# A helical minibinder against an HscB homolog

The landmark of this site is a leucine at the start of an acid-rich helical stretch, which the binder approaches with both its first and third helices. The target is a homolog of the co-chaperone HscB, and the binder is a three-helix miniprotein of 63 residues.

Target: MTDITPEAQFDNFFALFEQPVQFEVNQDSLDQHLRLLQKRYHPDNVAKNQADIAQAQLQSEKYSALINQAYQTLSSPDSRASYLLDIADQAQNLEHSIADLDFLEDAMEMRMDLDDAIEGKDLPSLQQLHPQITERLAKQSERFSHAYDSQDWQTAIDATQKLKFLVKLNADVTTGLDDVAAAAHSDDDDLYV

Starting binder: MRIRRRLERLVRLLNRFEEKYPELFDDVDDIDDILDGADDPEEALRRIQEIMQRFFWRLQLRR

The structures, and the direction of every change in binding, are computed predictions that no measurement has confirmed. Each mutant is made from, and compared with, the best design so far, called the reference. Below, residues numbered up to 63 are the binder's, and those from 95 upward are the target's.

## Helix 3 around the target's L101

M52K replaces a methionine that lies against L101, L104, E105 and M108. If this replacement is made, the binder is predicted to bind far worse. Lysine keeps L104 but otherwise turns to A99, hydrogen-bonding to its backbone. A charge probably cannot substitute for methionine on this largely nonpolar surface, and M52 stays.

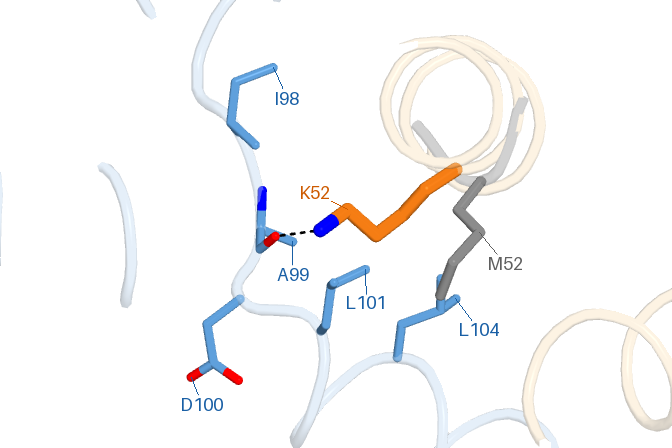
M52K near target A99, L101 and L104, with the old binder laid onto the new pose, the old side chain gray, the new one orange and target residues blue. Only one of the repeated predictions is pictured each time, with dashes for its possible hydrogen bonds; the text counts only contacts that most of the models share.

L45N puts an amide in place of a leucine touching L101. At a glance, the prediction is neutral. Asparagine only grazes L101, suggesting that this contact is peripheral. Like every neutral mutant here, it is not carried forward.

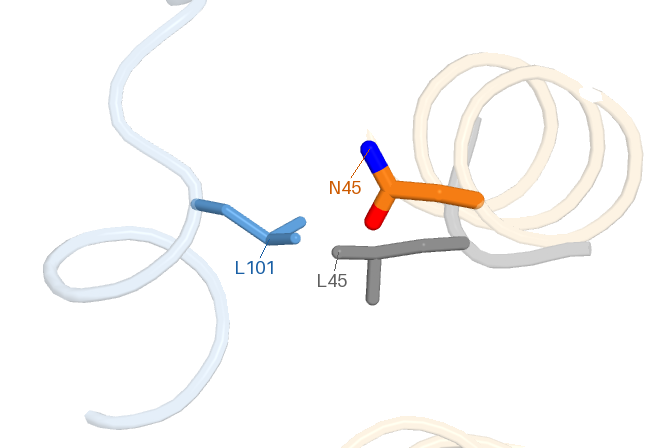
L45N beside target L101.

## Contacts along helices 1 and 3

K20R alters a lysine that rests on D115 and forms salt bridges with D116 and E119. Its computed effect is to leave binding as it is. Arginine keeps both bridges, so either positive side chain seems to suit this acidic cluster.

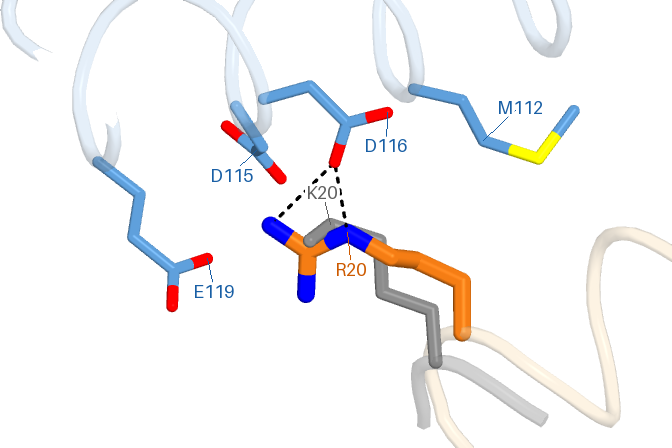
K20R with target D115, D116 and E119.

Q53F and F56T come together. Q53 touches S97 and I98 and hydrogen-bonds to the I98 backbone, while F56 sits among I98, L104, A107 and F165. With both replaced, the binder is expected to bind about equally well. T56 retains only F165, but F53 covers S97, I98 and L104, so the new ring may compensate for the lost one.

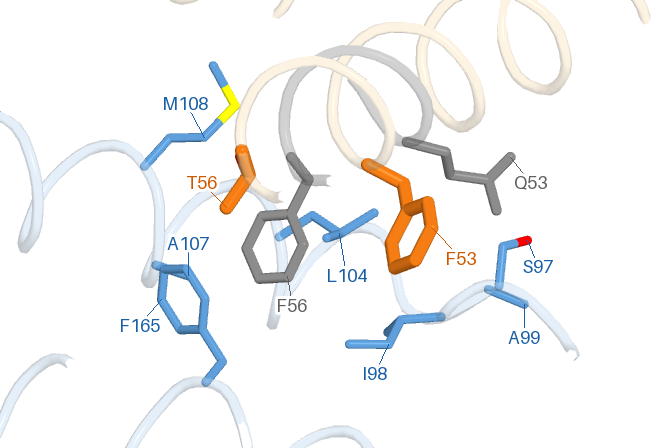
Q53F and F56T among target I98, L104, A107 and F165.

L13Q replaces a leucine against E105 and E109, and its partner R63M removes an arginine that touches K168, pairs with D172 and lies near the like-charged R111. The pair looks neutral in the model. Q13 meets M108 and hydrogen-bonds to E109 and the E105 backbone, while M63 keeps K168. Losing a repulsion may offset losing the salt bridge.

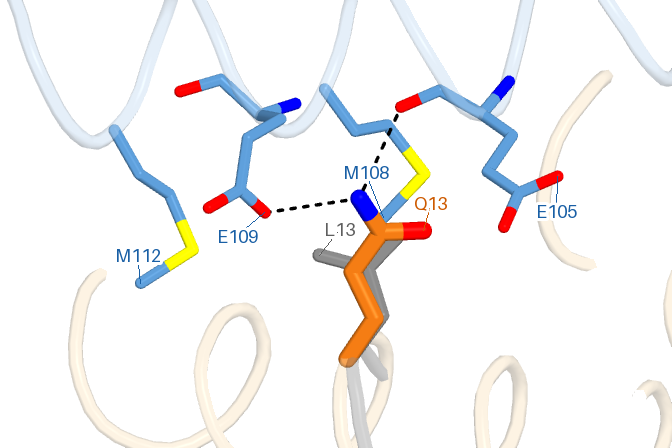
L13Q with target E105, M108 and E109.

## The end of helix 3

R62L changes an arginine that only brushes D115. What this does to predicted binding is very little. Leucine finds no lasting partner on the target, and there is probably little to lose here.

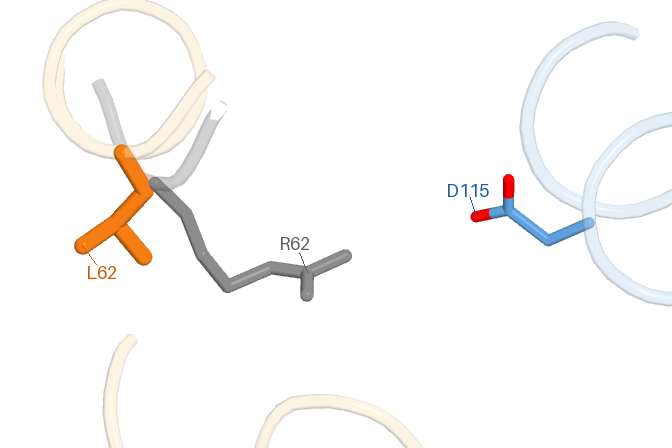
R62L near target D115.

R62D reverses the charge at the same marginal contact. If it is made, modelled binding is again about the same. Aspartate also stays clear of the target. Elsewhere, F17 and L59 let go of R111, and L45 of L101, which suggests that those contacts are dispensable.

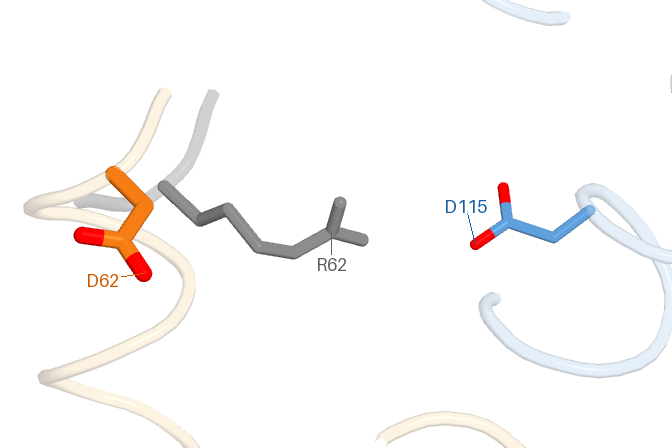
R62D near target D115.

## The central helical face and the target loop

F17R is combined with Q53L. F17 lies across M108, R111 and M112, and Q53 holds the loop at S97 and I98. The predicted effect is to weaken binding greatly. R17 keeps only M112, and L53 touches S97, L104 and F165 without the backbone hydrogen bond. M52 also loses L101. Since the Q53F mutant tolerates losing that bond, the likelier culprit is exchanging a ring on methionines for a positive charge near R111, though neither replacement is tested alone. Both are dropped.

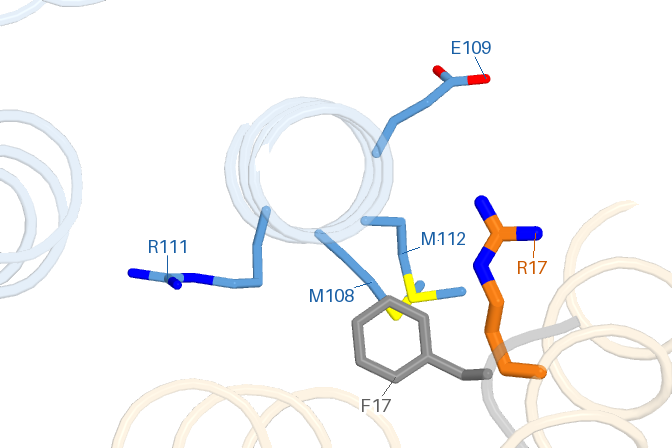
F17R with target M108, R111 and M112.

L13M and Q53R alter the leucine on E105 and E109 and the glutamine on S97 and I98. With these, the binder is predicted to do about as well as the reference. M13 lies against M108 and E109, and R53 keeps I98. Both positions seem able to accommodate a long, flexible side chain.

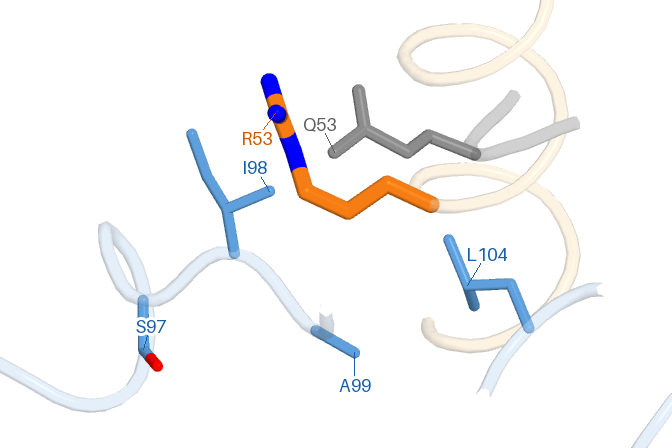
Q53R beside target S97, I98 and A99.

## Charged edges of the site

R9K replaces the arginine paired with E105. On a quick reading, computed binding is unchanged. Lysine forms salt bridges with both E105 and E109, presumably doing much the same electrostatic job.

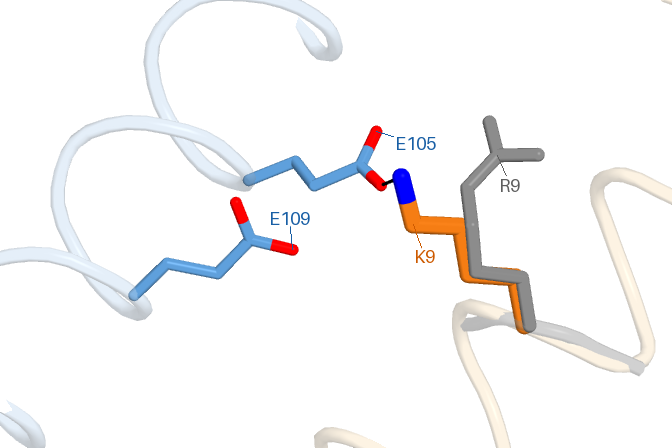
R9K with target E105 and E109.

R63E reverses the terminal side chain's charge among R111, K168 and D172. This leaves predicted binding where it is. Glutamate pairs with K168 but now sits near the like-charged D172. On such a mixed patch, either charge appears to bring both attraction and repulsion.

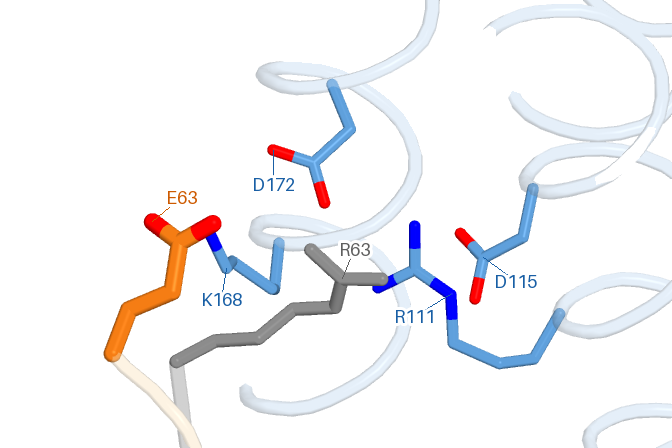
R63E among target R111, K168 and D172.

Q53K and R63M change the glutamine on S97 and I98 and the arginine beside R111, K168 and D172. If both are made, the binder is predicted to bind better, and this mutant becomes the reference. K53 shifts to A99, while M63 lies against R111 and K168. Elsewhere, L13 gains M108 and R16 pairs with D116. Methionine may suit the aliphatic stems of those basic residues, and lysine the generally acidic site. Neither can take the credit alone, particularly as R63M is neutral alongside L13Q.

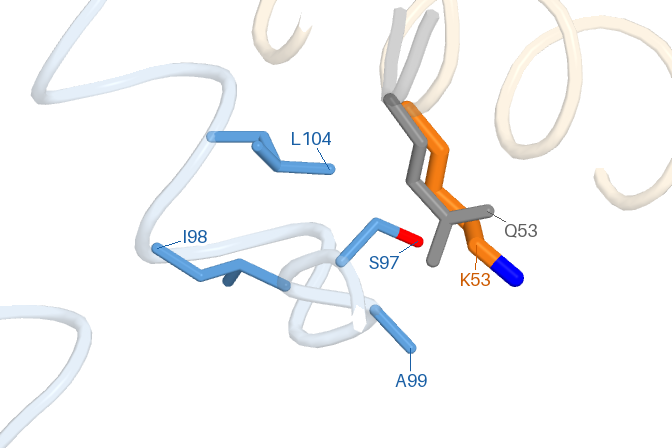
Q53K beside target S97, I98 and A99.

## The binder's termini and helix 2

R2A trims an arginine that has no stable contact with the target. It seems neutral in the prediction. Alanine makes no contact either, consistent with a position outside the interface.

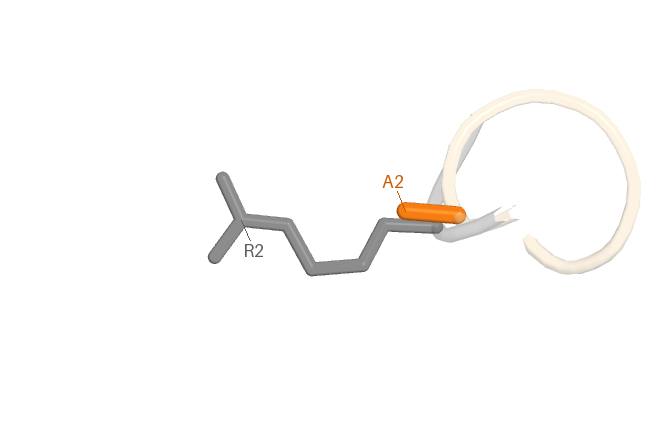
R2A, with no target residue close enough to draw.

R6L removes an arginine that touches L101 and bridges to D102 and E105, while M63R restores arginine where methionine meets R111 and K168. Together they leave modelled binding about as it is. L6 disengages and R63 only skims K168, but R16 gains a salt bridge to D113, Y21 reaches M112, and Q60 makes a backbone hydrogen bond with K168. These gains may compensate, and the result cautions against treating M63 as essential.

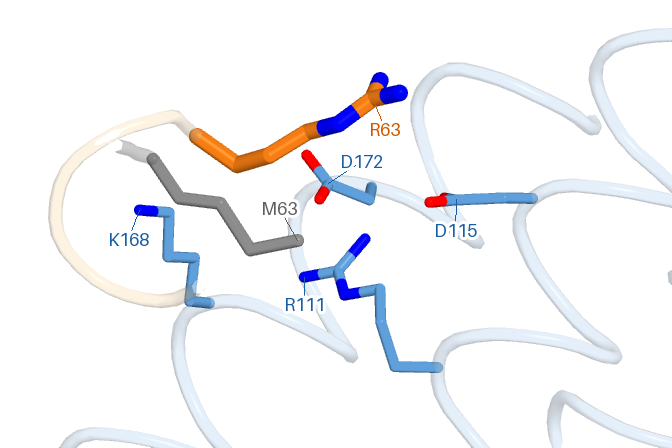
M63R near target R111, K168 and D172.

I34L changes a helix 2 residue with no persistent target contact. With this replacement, the binder is expected to bind better, and the mutant becomes the reference. L34 also stays off the target. L13 moves from M108 to M112, Y21 gains M112 and R16 pairs with D113, while F17 loses R111 and F55 loses M108. These shifts do not clearly explain the gain, though the differently branched side chain might adjust how the helices sit together.

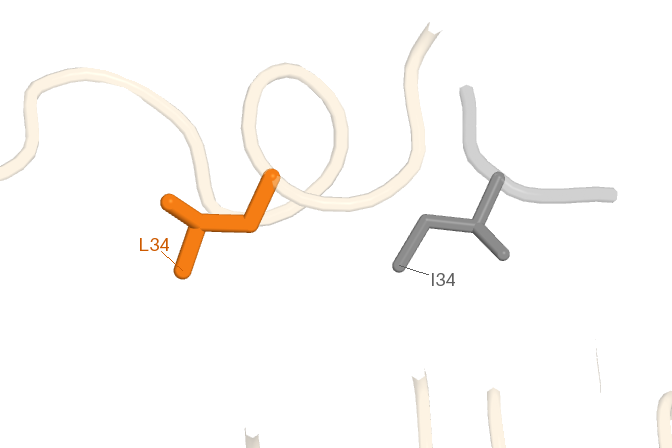
I34L, with the old binder laid onto the new pose and no target residue close enough to draw.

## The target loop from E95 to A99

E23D shortens a binder loop residue that does not engage the target, and the accompanying Q49H replaces a glutamine that touches L101 and hydrogen-bonds to the A99 backbone. The computed result looks neutral. D23 remains unengaged and histidine reproduces both interactions, which probably explains the tolerance.

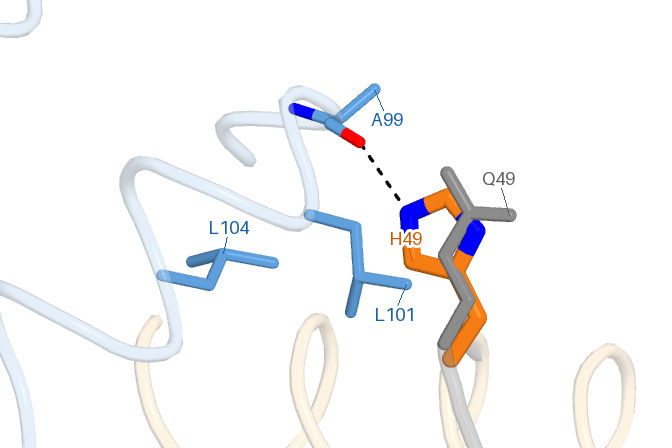
Q49H with target A99, L101 and L104.

The same off-interface E23D is paired with W57K, which removes a tryptophan lying along E95, H96 and S97. The effect on predicted binding is negligible. D23 again finds no partner, and lysine makes only glancing contact with E95 and S97. Covering this part of the loop apparently adds little.

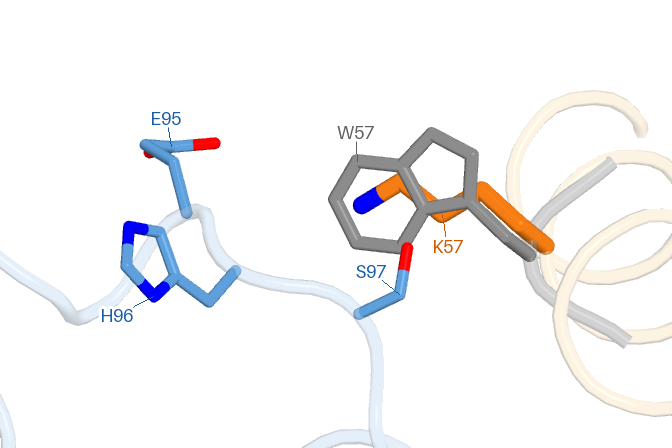
W57K beside target E95, H96 and S97.

Q49H alone replaces the glutamine on A99 and L101. If it is made, the binder is predicted to bind equally well. Histidine again keeps the hydrogen bond and the L101 contact, so it seems an adequate stand-in. K53 and F56 both pick up I98 without evident benefit.

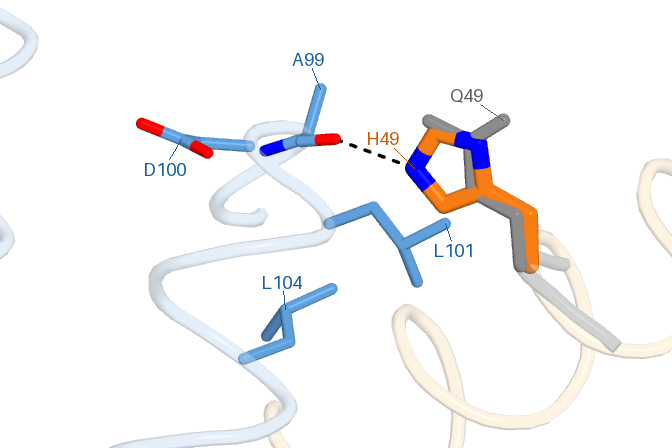
Q49H with target A99, D100 and L101.

## The whole interface

The best design carries I34L, Q53K and R63M. It is predicted to bind far better than the starting binder, and its interface is modelled with confidence.

Final binder: MRIRRRLERLVRLLNRFEEKYPELFDDVDDIDDLLDGADDPEEALRRIQEIMKRFFWRLQLRM

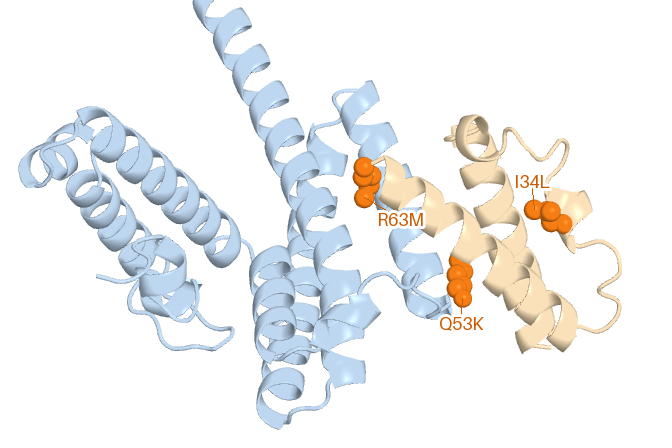
The final complex, with the target pale blue, the binder pale orange and the side chains changed by I34L, Q53K and R63M as orange spheres.

The predictions favor a nonpolar center over the target's L101, L104, M108 and M112. The clearest case is binder M52, followed, with less certainty, by the aromatic F17. F56 extends this surface toward F165, although a ring at 53 may substitute for it. Around the center, positive side chains at 9, 16 and 20 meet the target's acids, with lysine and arginine equally acceptable at 9 and 20. Either glutamine or histidine at 49 can hydrogen-bond to the loop backbone.

They also favor lysine at 53 together with methionine at 63, and leucine at 34 away from the contact surface. Positions 2, 23, 45, 57 and 62 tolerate the replacements tried. What the predictions argue against is putting a positive charge into the nonpolar center, at 52 and probably at 17.